User: The target is the heme-binding protein from Rhodoplanes sp. Z2-YC6860.

Target sequence: MKDCIMRSSSTAAAYLIATVALLQPAHAEPPQGVVMVRDLSLQLAKQIAQAALDHCRAQNFKVGVSVVDRGAHVLISIRDDGTAHHVIELAERKAYTARIFRQTTGQFVDRIISNPRSQGLKDTKGVLASLGGVPIKVGDDTIGSVGVSGAPGGQNDEDCAAAGVAKVADQLK

Starting minibinder: DDDDDDYSEDEKLYVKQTRKYMDKKFEDYKKKFKNASEEDRKLIRAKFRQMLSDELHEVLMYGGFKGLIELILRMMGEV

Reply: Every structure and binding effect discussed here is a computer prediction, not a measurement.

User: What happens with Thr18Trp, Met61Leu and Tyr62Gln together in the binder?

Reply: This variant is predicted to be deleterious, so the starting design remains the current lead. Trp18 reaches target Gly153 as well as Pro152. Leu61 keeps target Leu90 but trades packing against His86 for a hydrogen bond through its own backbone. Gln62 loses target Gly150, and binder Asp10 stops packing against target Lys62. No single replacement can be blamed.

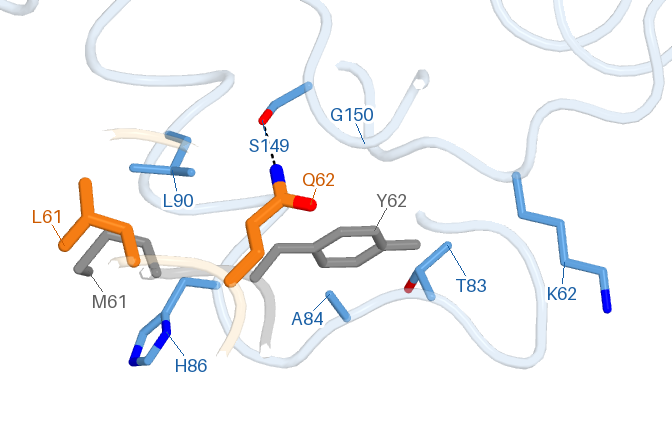
Tyr62Gln and Met61Leu, with old side chains gray, new ones orange and target residues, including Ala84, His86 and Leu90, blue. Dashes in these pictures mark polar contacts in a single prediction; the text goes by what most predictions agree on, which may be fewer bonds.

User: What about Tyr14Phe?

Reply: It is predicted to be strongly deleterious. Tyr14 rests against target Pro152, and with phenylalanine the binder cannot be placed reliably. The hydroxyl seems to matter, though the contacts do not show why.

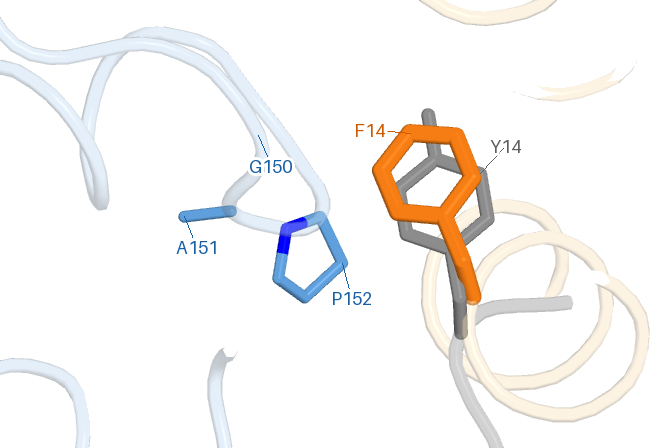
Tyr14Phe beside target Gly150, Ala151 and Pro152.

User: And Lys25Leu?

Reply: The prediction is deleterious. Lys25 only grazes target Gln155, and leucine makes no lasting contact. Binder Gln17 gains a hydrogen bond to the target's Asn60 backbone, but binder Tyr21 loses both its packing and its hydrogen bond with Gln155, suggesting an indirect cost.

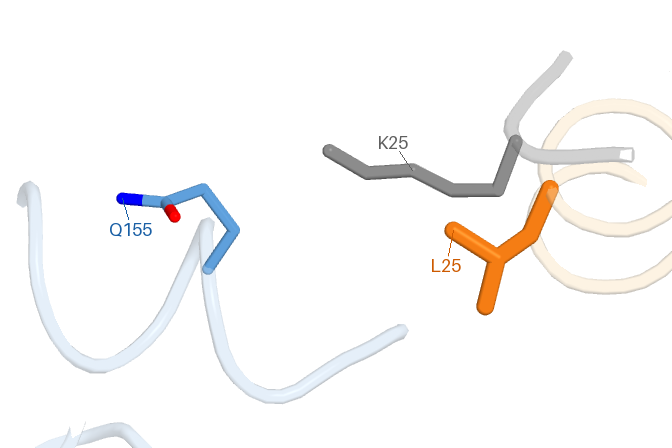
Lys25Leu near target Gln155.

User: How do Asp5Glu, Asp54Glu and Glu58Asp fare?

Reply: Together they are predicted to be deleterious. Position 5 stays off the interface, and Glu54 settles against target Ser130. Glu58 forms a salt bridge with target Lys94 and hydrogen bonds with Ser130 and Ser149; the shorter Asp58 loses these while remaining near the target's negative Asp157. That loss probably outweighs hydrogen bonds gained elsewhere, although it is not isolated.

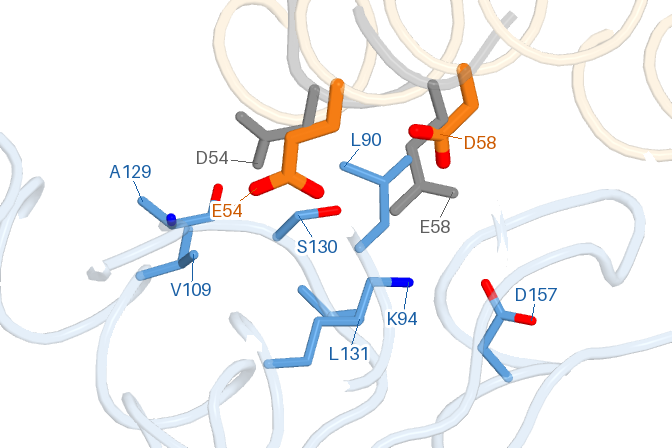
Glu58Asp and Asp54Glu with target Lys94, Ser130 and Asp157.

User: What does Tyr62Ser do?

Reply: It is predicted to be beneficial, and this variant becomes the current lead. Tyrosine lies against target Ala84 and Gly150, whereas serine just brushes Ala84 and His85. A small side chain may fit more easily, but the contacts alone do not explain the gain.

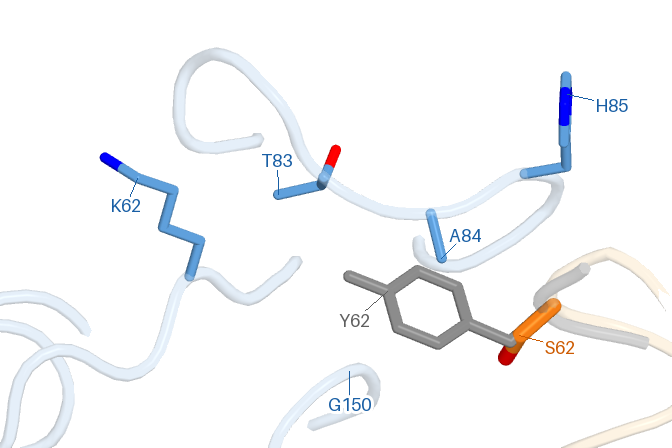
Tyr62Ser near target Ala84, His85 and Gly150.

User: What about Lys47Ala?

Reply: A strongly deleterious effect is predicted. Lysine's long hydrocarbon stem lies against target Ile113, which alanine hardly reaches. Binder Tyr21 also loses its hold on target Gln155, so the cost may spread across the interface.

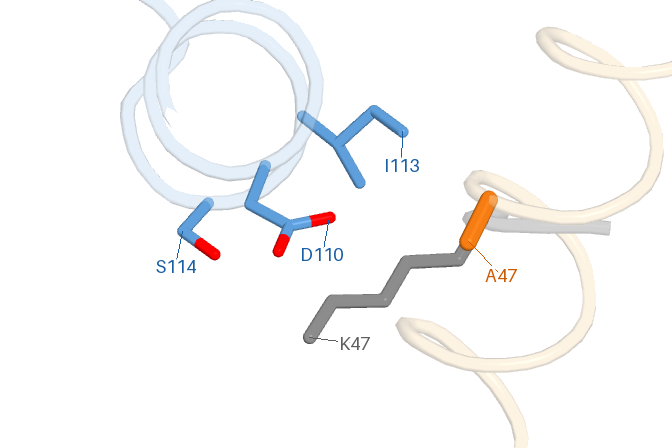
Lys47Ala with target Asp110, Ile113 and Ser114.

User: And Tyr21Phe?

Reply: This is predicted to be strongly deleterious. The ring still covers target Pro152, Gly153 and Gln155, but without the hydroxyl the hydrogen bond to the Gln155 backbone disappears. Packing alone appears insufficient here.

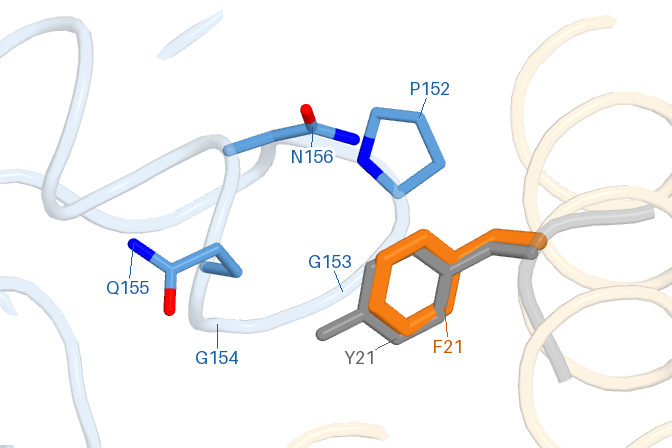
Tyr21Phe beside target Pro152, Gly153 and Gln155.

User: How does Gln50Phe fare?

Reply: The replacement is predicted to be beneficial and joins Ser62 in the current lead. Glutamine packs only against target Ile113, while phenylalanine spans Val109, Ile112, Ile113 and Ala129. A broad nonpolar ring plausibly suits this hydrophobic patch better than a polar amide. Binder Asp54 also gains a hydrogen bond to target Ser130.

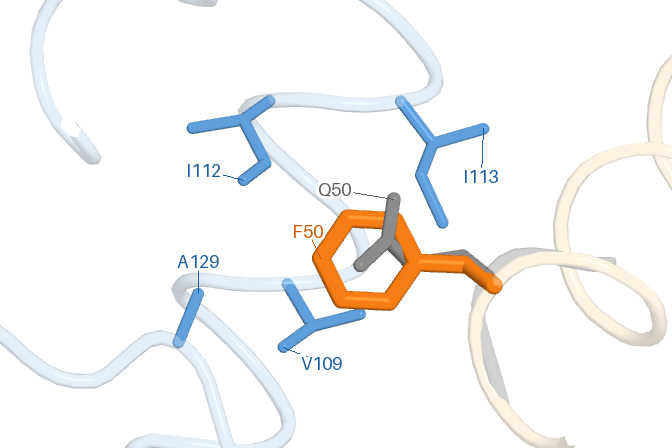
Gln50Phe with target Val109, Ile112, Ile113 and Ala129.

User: What follows from Ala46Thr, Phe50Met and Glu58Asp?

Reply: The combination is predicted to be strongly deleterious. No dependable binding arrangement emerges, so the new contacts are unknown. Ala46 only skims target Ile113; removing the Phe50 ring and shortening Glu58, the partner of target Lys94, are likelier causes.

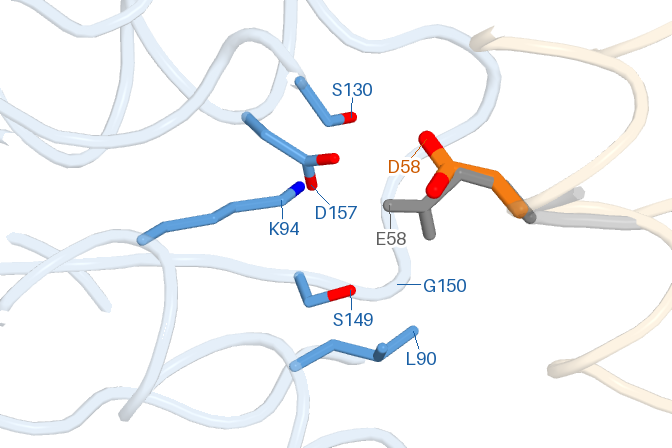
Glu58Asp with target Lys94, Ser130 and Ser149.

User: And Leu71Phe?

Reply: It is predicted to be neutral, and the current lead keeps leucine. Neither side chain makes a lasting target contact from this site in the binder's third helix, which fits the lack of change.

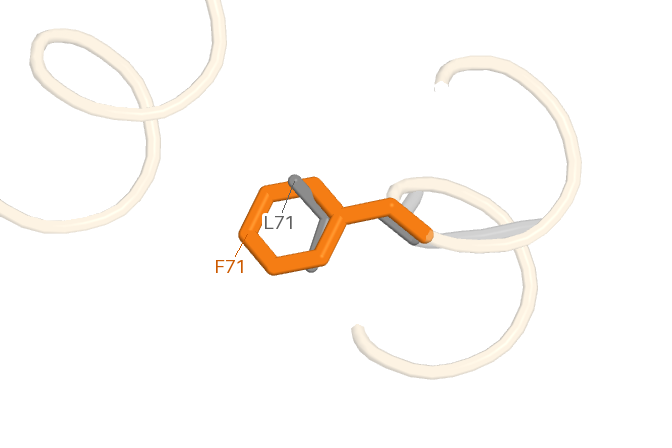
Leu71Phe, with no target residue close enough to draw.

User: What about Tyr14Leu, Thr18Phe and Phe50Ile?

Reply: This variant is predicted to be strongly deleterious, and its position on the target is uncertain. In the current lead, Tyr14 and Thr18 lightly touch target Pro152, while Phe50 covers the hydrophobic patch. Losing either ring or adding bulk at position 18 could be responsible.

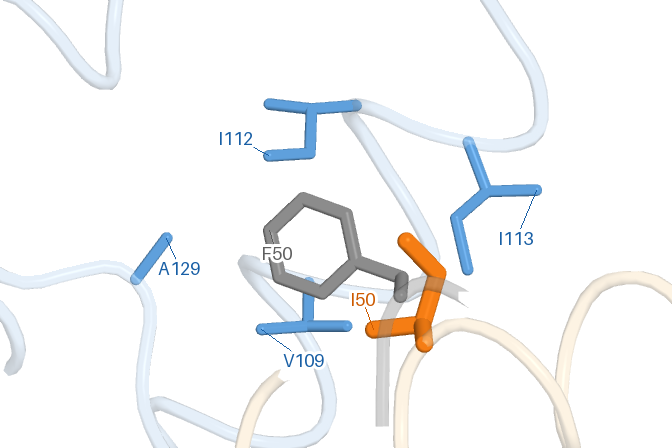
Phe50Ile with target Val109, Ile112, Ile113 and Ala129.

User: And Tyr21Phe, Phe50Leu and Glu55Arg?

Reply: The prediction is strongly deleterious, with no trustworthy model of the complex. Tyr21Phe is already costly alone, and Tyr21 now bonds to the backbone of both target Gly154 and Gln155. Arginine may also disrupt Glu55's hydrogen bond to the Gly154 backbone, and leucine may cover less of the patch.

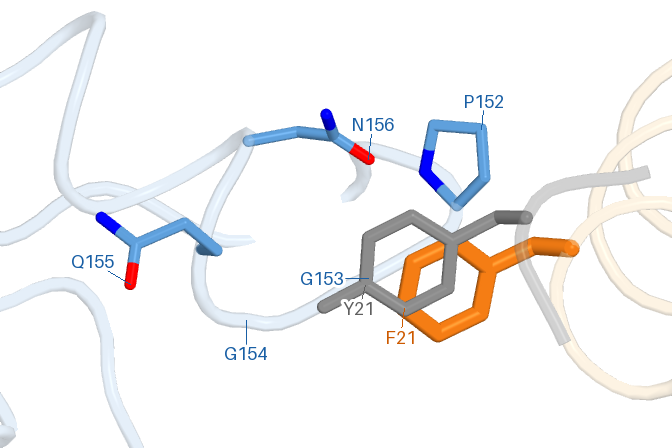
Tyr21Phe near target Pro152, Gly154 and Gln155.

User: What do Ala46Met, Lys47Met and Glu58Asn do?

Reply: They are predicted to be strongly deleterious as a set, leaving the binder without a reliable placement. In the current lead, Lys47 forms a salt bridge with target Asp110, as Glu58 does with target Lys94. Uncharged replacements cannot keep those pairings, which may explain the result.

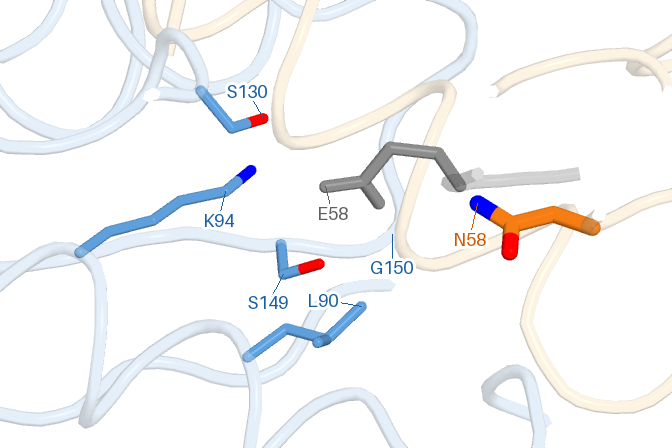
Glu58Asn, with the variant laid onto the earlier design's pose, near target Lys94, Ser130 and Ser149.

User: How about Phe26Lys, Ser37Gly and Asp54Glu?

Reply: This variant is predicted to be beneficial, and all three replacements enter the current lead. Position 26 in the first helix and position 37 in a loop make no stable target contact before or after. Glu54 still sits against target Ser130 but lacks aspartate's hydrogen bond to it. The contacts do not explain the gain, and no replacement can be credited alone.

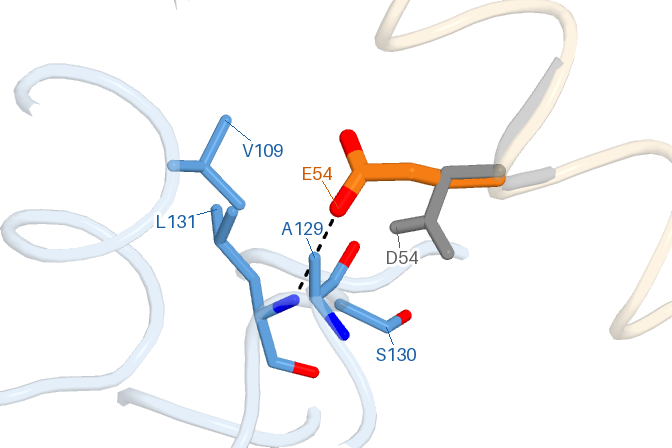
Asp54Glu beside target Ala129, Ser130 and Leu131.

User: What happens with Asp2Pro, Lys25Tyr and Met61Leu?

Reply: A strongly deleterious outcome is predicted. Neither Pro2 nor Tyr25 engages the target, while Leu61 retains packing with target His86 and Leu90 and adds a backbone hydrogen bond to His86. Elsewhere, hydrogen bonds from binder Tyr21 to target Gly154 and from binder Glu58 to target Ser149 vanish, a possible source of the cost.

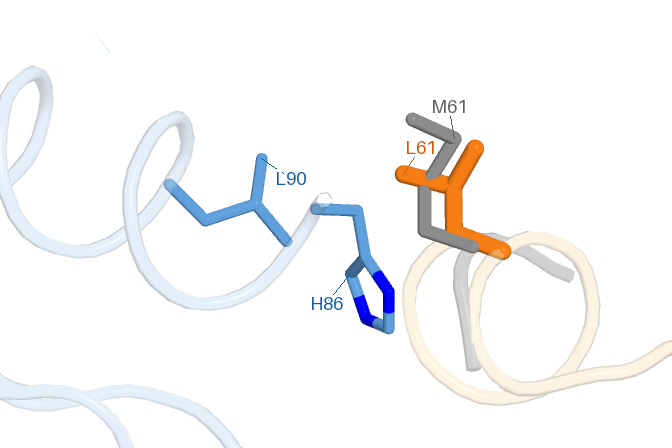
Met61Leu with target His86 and Leu90.

User: And Lys25Tyr alone?

Reply: It too is predicted to be strongly deleterious, so it could account for the previous result. The light touch on target Gln155 goes, and binder Tyr21 again loses its bond to Gly154, although binder Phe50 and Met51 gain contacts with target Lys122 and Leu131, respectively. Both leucine and tyrosine here disturb Tyr21, suggesting that Lys25, a helical turn away, helps position it.

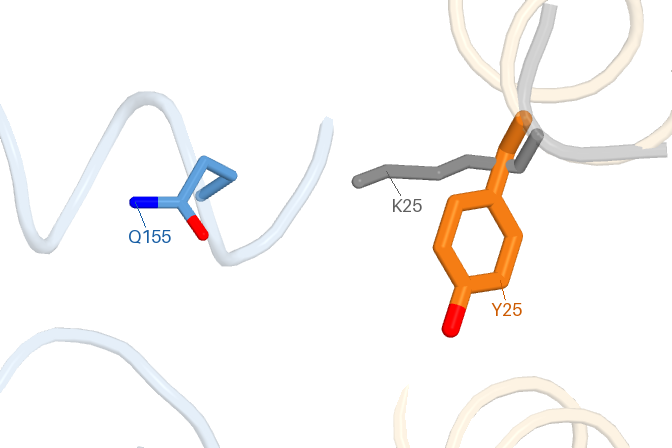
Lys25Tyr near target Gln155.

User: What about Asp10Asn, Phe50Val and Ser62Leu?

Reply: Together they are predicted to be strongly deleterious. Asn10 gives up the salt bridge with target Lys62 and bonds to the Gly82 backbone instead. Val50 retains only Ile113 of the target's hydrophobic patch. Leu62 gains packing against target Ala84, Val87 and Leu90, but the added contacts apparently do not offset the losses.

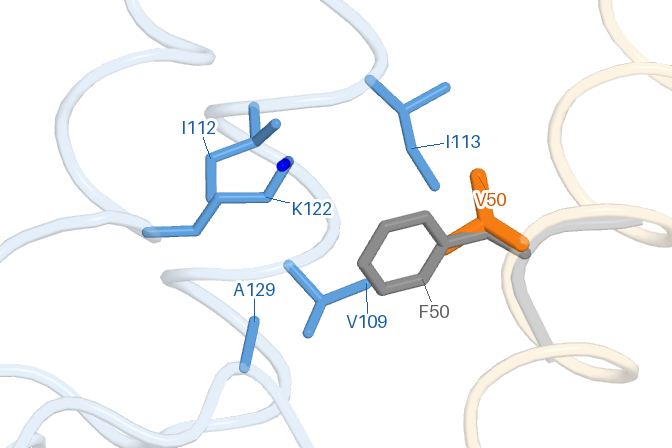
Phe50Val with target Val109, Ile112, Ile113 and Ala129.

User: And Tyr21Thr?

Reply: That is predicted to be strongly deleterious. Threonine keeps target Pro152 but loses the packing against Gly153 and Gln155 and the backbone hydrogen bonds, although binder Glu54 gains a bond to target Ser130. Taken with Tyr21Phe, this suggests that the site needs both tyrosine's reach and its hydroxyl.

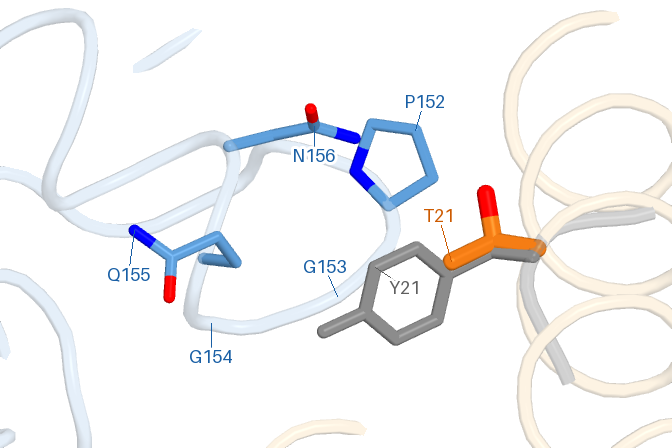
Tyr21Thr beside target Pro152, Gly153, Gly154 and Gln155.

User: Which design comes out best overall?

Reply: The current lead, carrying Phe26Lys, Ser37Gly, Gln50Phe, Asp54Glu and Tyr62Ser, is predicted to be far better than the start, with a confidently modelled interface.

Final sequence: DDDDDDYSEDEKLYVKQTRKYMDKKKEDYKKKFKNAGEEDRKLIRAKFRFMLSEELHEVLMSGGFKGLIELILRMMGEV

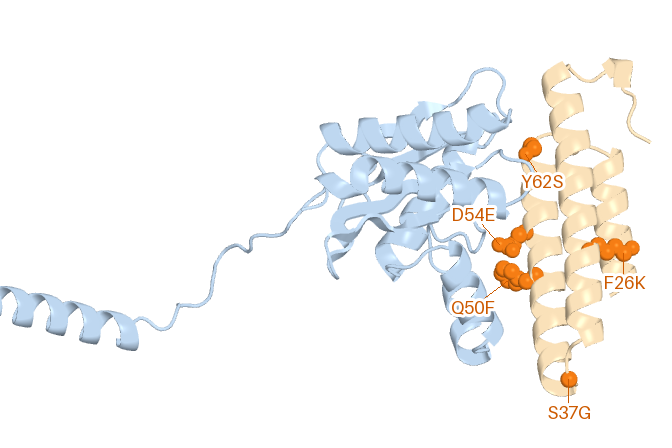
The whole final complex, with the target pale blue, the binder pale orange and side chains that differ from the start as orange spheres.

User: What does this target want from a binder?

Reply: On the binder's first helix, the predictions favor tyrosines at 14 and 21, both against target Pro152, with Tyr21 also bonding to the Gly154 and Gln155 backbone. They favor keeping Lys25 nearby. Binder Asp10 pairs with target Lys62, though it is never changed alone.

On the second helix, they favor phenylalanine at 50 over target Val109, Ile112, Ile113 and Ala129, lysine at 47 reaching target Asp110 and Ile113, and a small serine at 62. Position 58 appears to need glutamate's length and charge for target Lys94, Ser130 and Ser149. That evidence comes from combined replacements, as does the case for keeping Glu55 at the target's Gly154 backbone and Met61 against target His86 and Leu90.

The predictions argue against removing the hydroxyls at 14 and 21, shrinking the side chains at 47 and 50, or neutralizing the salt bridges. They also discourage accepting extra packing at the expense of Tyr21's hydrogen bonds.